Redesigning a minibinder against a DSP-PTPase phosphatase

The target is the DSP-PTPase phosphatase fused to NAD+ kinase domain-containing protein from Gammaproteobacteria.

Target sequence: MQTNIKNYLAVTTTIASSGQPAVNEFEQIAEQGYQVIINLAMPDSSSAIADEGHIVTSLGMTYVHIPVPFDAPKQSHLIQFFNVMAGLSDRKIWVHCALNYRASAFLYLYLRVIEQLPEHEAKQAMLPSWQPNETWSAFITQSEAMLLEAVK

Starting binder: MVNWRKFSRRQRLDYVAAGVLAARLDEGEISADTYAEIFAELKELDDEELPTPEQAVEKAEELVEEFSSSDSFL

Co-folded model of the target and the binder:
Amino acid sequence: MQTNIKNYLAVTTTIASSGQPAVNEFEQIAEQGYQVIINLAMPDSSSAIADEGHIVTSLGMTYVHIPVPFDAPKQSHLIQFFNVMAGLSDRKIWVHCALNYRASAFLYLYLRVIEQLPEHEAKQAMLPSWQPNETWSAFITQSEAMLLEAVK
Amino acid sequence: MVNWRKFSRRQRLDYVAAGVLAARLDEGEISADTYAEIFAELKELDDEELPTPEQAVEKAEELVEEFSSSDSFL
């Protein structure tokens, strides 16, 4: 997929991630055959598009919004994300937030825990330019340890 | 229930229990150490003791209650 969408990653053949797409970019996403948009950004963020759900669904895609506060990610946000991803795993899914930080972390953990990929393969979900801060480093490390042990 | 193609039946039930514990961790009712202790207990159960998702939820909640009483002395 050729795209200038902010911080785009082709995570797998059926999963892509990015920062906030512009309004006109959702049509490009739909044209590439994506069927689901999952938005992890807060609705009051500076880049948020107030009617994003209407835009996405008008293009024939499913829209799921799981707002994750960047300063306070929770295990419950992650579990909800996992359940949505696993329930839609037969679809092409585009996951975004504002900068592809939350999306990177959540997709990395999804690939590790639900898809049971080894760490080096799952790291393809992580935006290379992002160095997680202390909060996100701790969240990723703790979530990975707890949830991998749960499904071991 | 969602078909988790890579999970065994027991793994799916353990994952359901993890969801309960994650919610309690988020709320501050248990610590990460207590989470690990509860999961060690869950892993010791025979597969027949967790036959359904509902029973996995109930067992996880029972263990939270047991270990949360212990945590009150920390």

All structures and binding outcomes here are computed predictions, not measurements.

The first trial puts leucine in place of Ala22, a residue in the binder's first helix that touches target Gln75. Once this change is made, the predicted interaction is greatly strengthened, and the variant becomes the incumbent. Leucine keeps that contact and also reaches target Ile79, Met146 and Leu147, probably filling a hydrophobic gap that alanine leaves open.

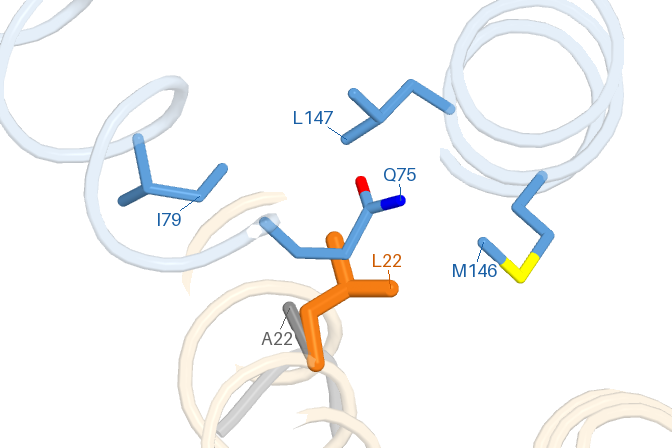
Leucine (orange) in place of Ala22 (gray), with target Gln75, Ile79, Met146 and Leu147 (blue). Dashes in these pictures mark polar contacts in a single prediction; the text follows the consensus of the predictions, so the two can differ.

Next comes arginine in place of Lys6, a binder loop residue that hydrogen-bonds to target Glu115 and Gln116. With this change, the modelled complex holds about as before, and the incumbent stays. Arginine keeps those bonds and makes a salt bridge to Glu115, which apparently adds little.

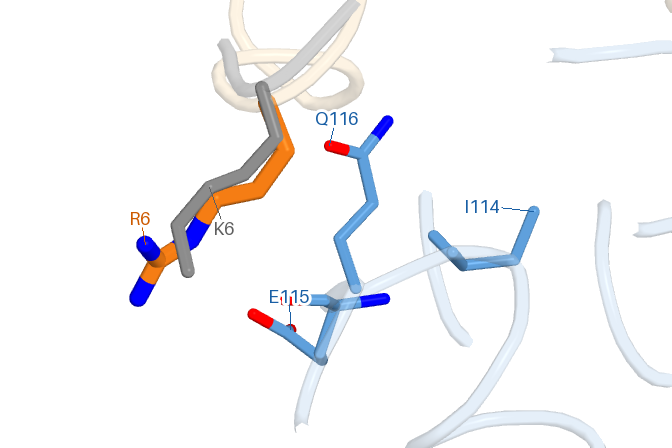
Arginine in place of Lys6, with target Ile114, Glu115 and Gln116.

The third trial puts lysine in place of Arg5, a loop neighbour with no lasting target contact. When this is applied, binding should persist essentially unchanged, so arginine stays. Lysine keeps the charge and likewise finds no regular partner.

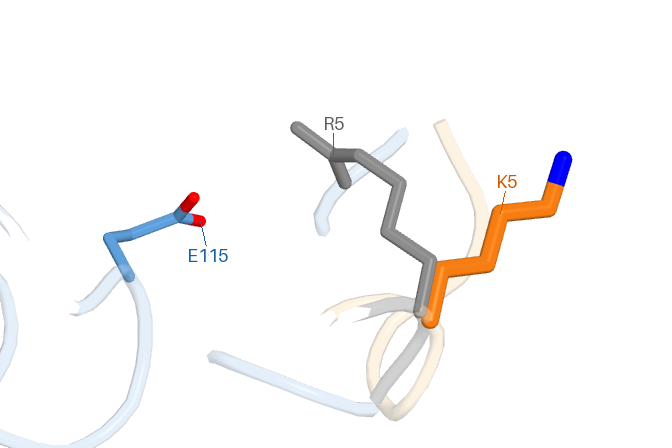
Lysine in place of Arg5, with target Glu115.

The fourth trial combines leucine in place of Phe7 with glutamate in place of Asp26. Phe7, in the binder's loop, lies against target Val113, Ile114, Gln116 and Val151. Asp26, in its first helix, touches target Lys74 and hydrogen-bonds to the backbone of Gln75 and Ser76 and to the Ser76 side chain. Predicted affinity after these changes stands far below the incumbent's. No reliable binding arrangement emerges. Glutamate may be too long for those bonds, or leucine too small for its patch.

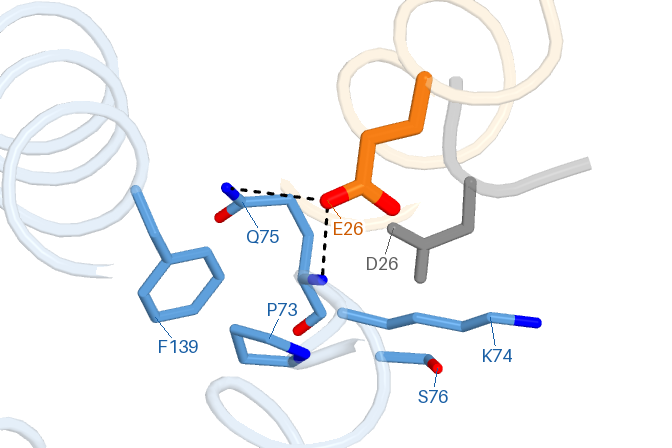
Glutamate in place of Asp26, with target Lys74, Gln75 and Ser76.

The fifth trial pairs tryptophan in place of Leu25, which grazes target Gln75 and Met146, with threonine in place of the hydrogen-bonding Asp26. Introducing these into the binder sharply lowers its predicted affinity. Its placement becomes uncertain, and either the added bulk or the missing carboxylate could be responsible.

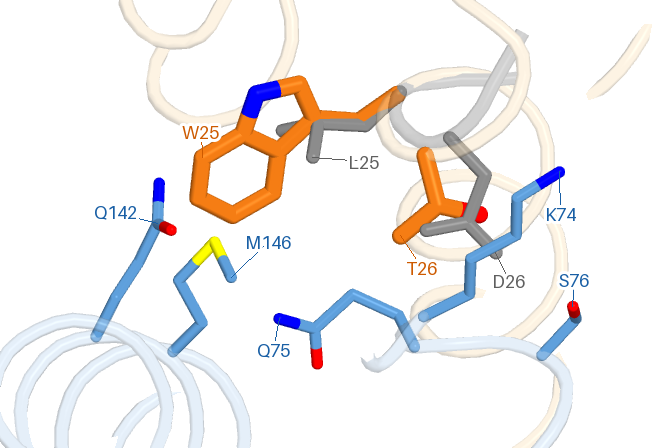
Threonine in place of Asp26 and tryptophan in place of Leu25, laid onto the earlier pose, with target Gln75, Ser76 and Met146.

The sixth trial puts asparagine in place of Asp14, a first-helix residue that brushes target Ala150. Once this is made, the predicted interaction is undermined. Asparagine makes the same glancing contact, but binder Lys43 abandons the backbone of target Ala150 and Lys152 for Glu149. Removing a negative charge may therefore act indirectly, by redirecting that lysine.

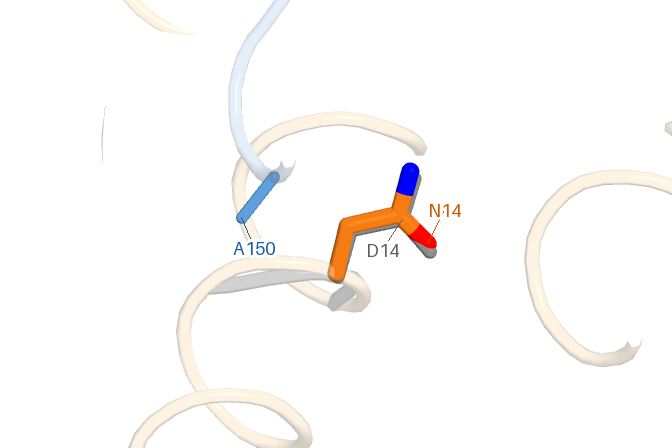
Asparagine in place of Asp14, with target Ala150.

The seventh trial brings phenylalanine in place of Trp4 and serine in place of Gly19. The loop tryptophan rests on target Ala86 and Ile114, while the first-helix glycine skims target Ile79. Owing to these changes, the modelled complex strengthens, and both join Leu22 in the new incumbent. The contacts are unchanged and do not explain the gain. A smaller ring may fit better, or serine may steady the helix, but neither change is tested alone.

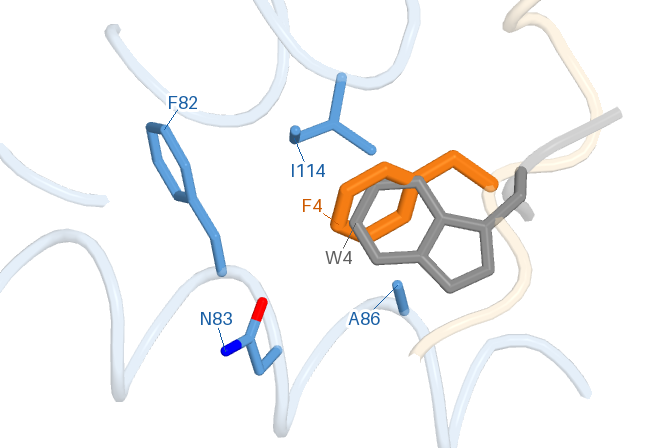
Phenylalanine in place of Trp4, with target Phe82, Asn83, Ala86 and Ile114.

The eighth trial puts leucine in place of Tyr15, which extends from the first helix onto target Ile79, Phe82 and Val151 and hydrogen-bonds to Asn83. When this is applied, binding should weaken. Leucine retains only Val151, and binder Lys6 lets go of target Gln116. The site seems to need tyrosine's reach, and perhaps its hydroxyl, as well as hydrophobicity.

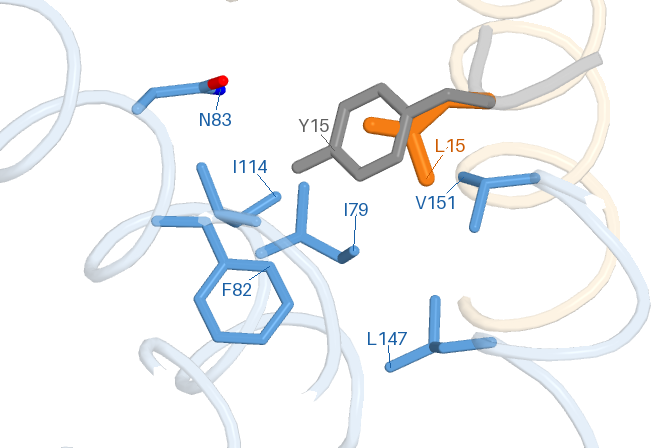
Leucine in place of Tyr15, with target Ile79, Phe82, Asn83 and Val151.

The ninth trial combines asparagine in place of Asp14, near target Ala150, with leucine in place of Asp26, the partner of target Gln75 and Ser76. Computed affinity after these changes stands far below the incumbent's. The binder shifts: Leu26 meets target Gln75, Phe139 and Gln142, and the distant Lys6 loses its hydrogen bonds. This suggests that Asp26 helps position the whole binder, though both changes may contribute.

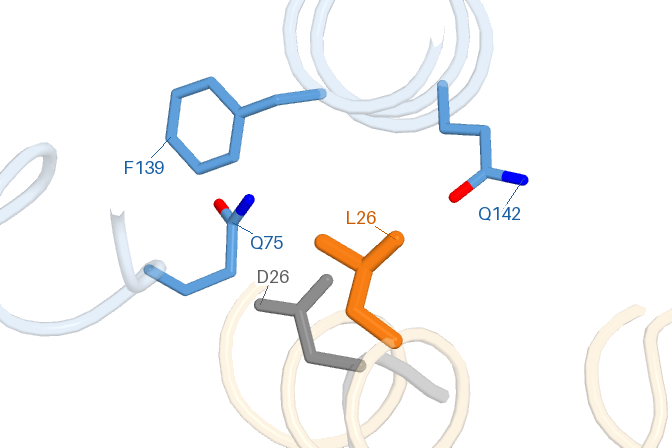
Leucine in place of Asp26, with the old binder laid onto the new pose beside target Gln75, Phe139 and Gln142.

The tenth trial isolates leucine in place of Asp26, opposite target Lys74, Gln75 and Ser76. Introducing it into the binder greatly lowers the expected affinity. No dependable bound structure results, so this change is damaging on its own, presumably because leucine's side chain cannot accept hydrogen bonds.

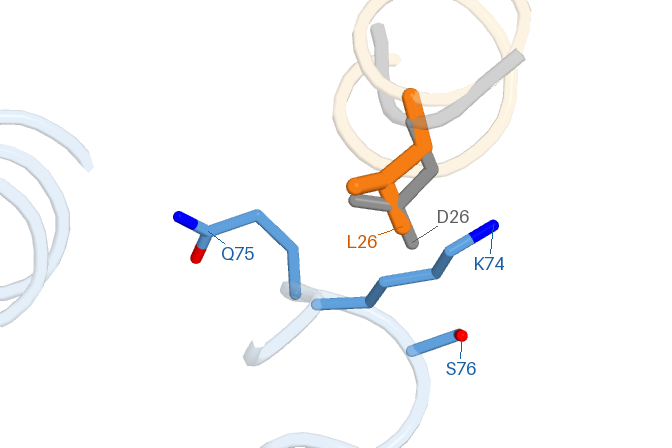
Leucine in place of Asp26, laid onto the earlier pose, with target Lys74, Gln75 and Ser76.

Next is phenylalanine in place of Ser19, which only just reaches target Ile79. Once this change is made, the predicted interaction is severely undermined. The ring makes fuller contact with Ile79, while binder Lys6 no longer rests against target Gln116. These contacts hardly explain so large a loss, though bulk here may keep the helix from seating properly.

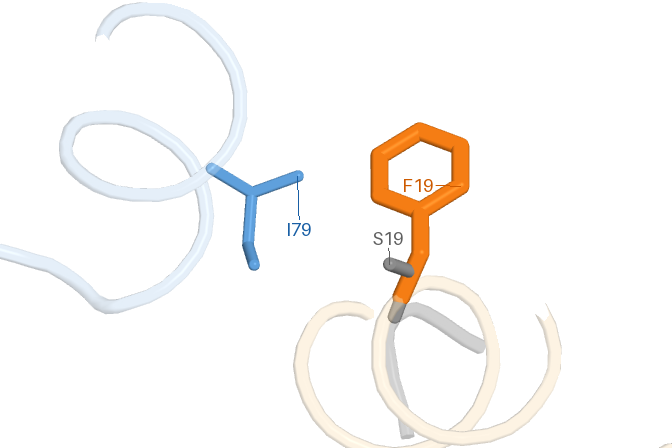
Phenylalanine in place of Ser19, with target Ile79.

The twelfth trial pairs glycine in place of Arg5, which now grazes target Ser89 and Glu115, with leucine in place of Tyr15, the partner of target Asn83 and nearby hydrophobic residues. Owing to these changes, the modelled complex weakens. Glycine has no persistent contact, and leucine again holds only target Val151. The result resembles that of Leu15 alone, so glycine probably costs little.

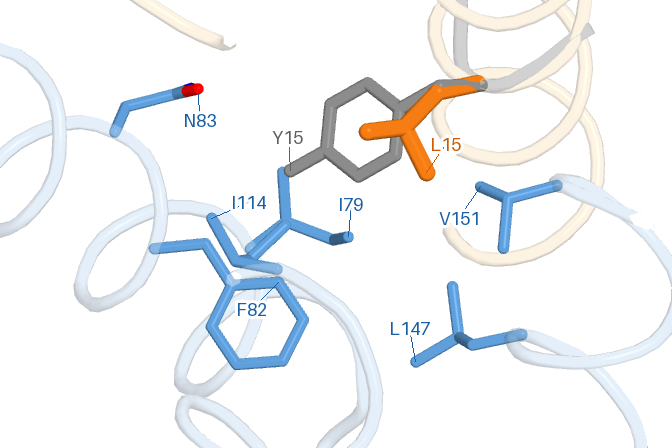
Leucine in place of Tyr15, with target Ile79, Phe82, Asn83 and Val151.

The thirteenth trial puts arginine in place of Lys43, which reaches from the binder's second helix to hydrogen-bond with the backbone of target Ala150 and Lys152. When this is applied, contact with the target should weaken. Arginine trades those bonds for a salt bridge to target Glu149. Lys43 makes a similar switch in the sixth trial, suggesting that the backbone bonds are worth more than the charge pair.

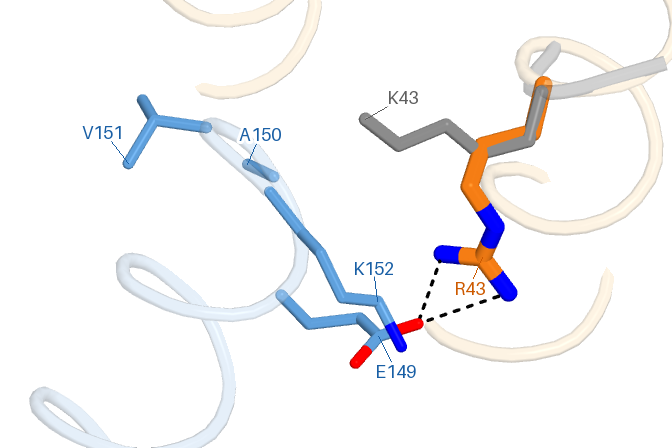
Arginine in place of Lys43, with target Glu149, Ala150 and Lys152.

The fourteenth trial puts leucine in place of both Phe7, on the target patch around Ile114, and Asp26, bonded to target Gln75 and Ser76. Predicted affinity after these changes stands far below the incumbent's. The binder cannot be placed reliably. Leu26 does that by itself, so we learn little about position 7.

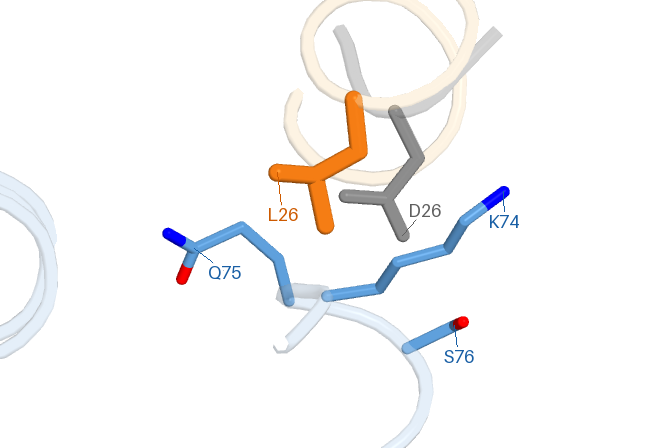
Leucine in place of Asp26, laid onto the earlier pose, with target Lys74, Gln75 and Ser76.

The fifteenth trial combines leucine in place of Tyr15, bonded to target Asn83, with phenylalanine in place of Asp26, bonded to target Gln75 and Ser76. Introducing these into the binder steeply lowers its computed affinity. Leu15 lies against target Leu147 and Val151, and Phe26 against target Phe139 and Gln142. The new packing apparently cannot make up for what is lost.

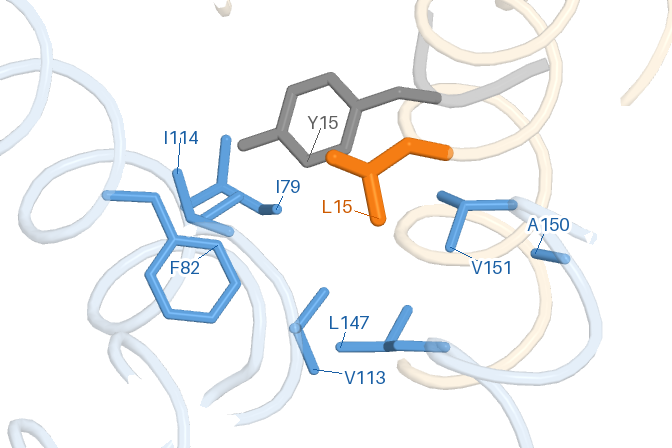
Leucine in place of Tyr15, with target Ile79, Phe82, Leu147 and Val151.

The sixteenth trial puts glutamate in place of Ala32, a second-helix residue in light contact with target Gln142. Once this is made, the predicted interaction is preserved at about the same level, and the incumbent stays. Glutamate touches and hydrogen-bonds to Gln142, but the cost of shedding water may cancel the benefit.

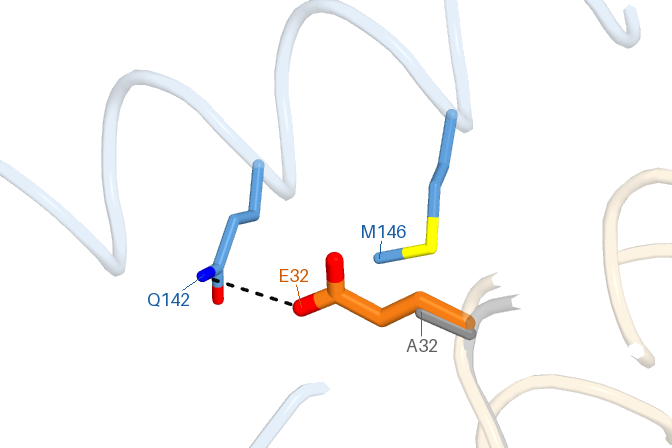
Glutamate in place of Ala32, with target Gln142 and Met146.

The seventeenth trial pairs leucine in place of Tyr15, which covers target Ile79, Phe82 and Val151, with glutamine in place of Ala23, a first-helix residue without a regular target partner. Owing to these changes, the modelled complex weakens greatly. Leucine keeps only Val151, and glutamine gains no lasting contact. The loss exceeds that of Leu15 alone, which suggests a cost from glutamine that the contacts do not explain.

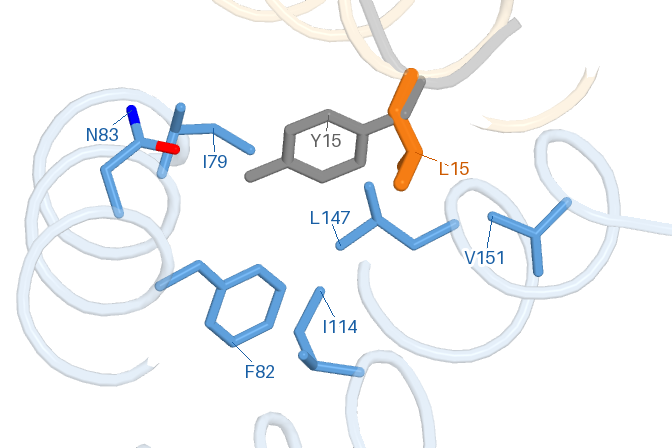
Leucine in place of Tyr15, with target Ile79, Phe82, Asn83 and Val151.

The eighteenth trial puts leucine in place of both Tyr15 and Asp26, whose hydrogen-bond partners include target Asn83 and Ser76, respectively. When these changes are applied, binding should weaken drastically. Leu15 meets target Leu147 and Val151, Leu26 meets target Gln142, and binder Tyr35 loses its bond to the backbone of target Met146. Each change is harmful alone, so both probably contribute.

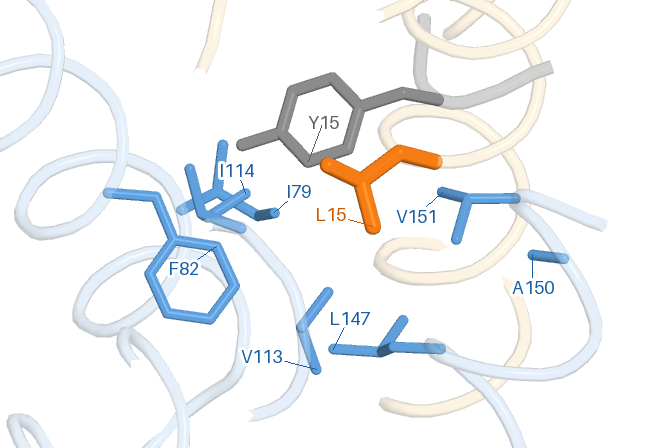
Leucine in place of Tyr15, with target Ile79, Phe82, Leu147 and Val151.

The best design is the incumbent from the seventh trial, predicted to bind far better than the start. It carries phenylalanine in place of Trp4, serine in place of Gly19 and leucine in place of Ala22.

Final binder: MVNFRKFSRRQRLDYVAASVLLARLDEGEISADTYAEIFAELKELDDEELPTPEQAVEKAEELVEEFSSSDSFL

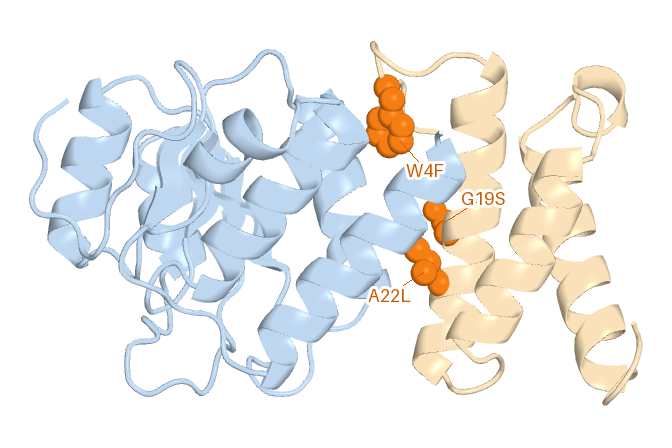
The final complex, with the target pale blue, the binder pale orange and the changed side chains as orange spheres.

The predictions favor a binder anchored through its first helix. They call for leucine at position 22 against target Ile79, Met146 and Leu147, tyrosine at 15 to cover target Ile79 and Phe82 and bond to Asn83, and aspartate at 26 to hold target Gln75 and Ser76. Every variant lacking that aspartate fares far worse. In the second helix, lysine is preferred to arginine at 43, where it grips the backbone of target Ala150 and Lys152. The binder's loop lays Phe4 and Phe7 around target Ile114, though neither ring's contribution is isolated.

The predictions also favor keeping binder position 19 small, Asp14 charged and probably Ala23 as it is, while the single changes tried at 5, 6 and 32 make little difference. Above all, they argue against trading the interface's existing hydrogen bonds for hydrophobic contact or a new salt bridge.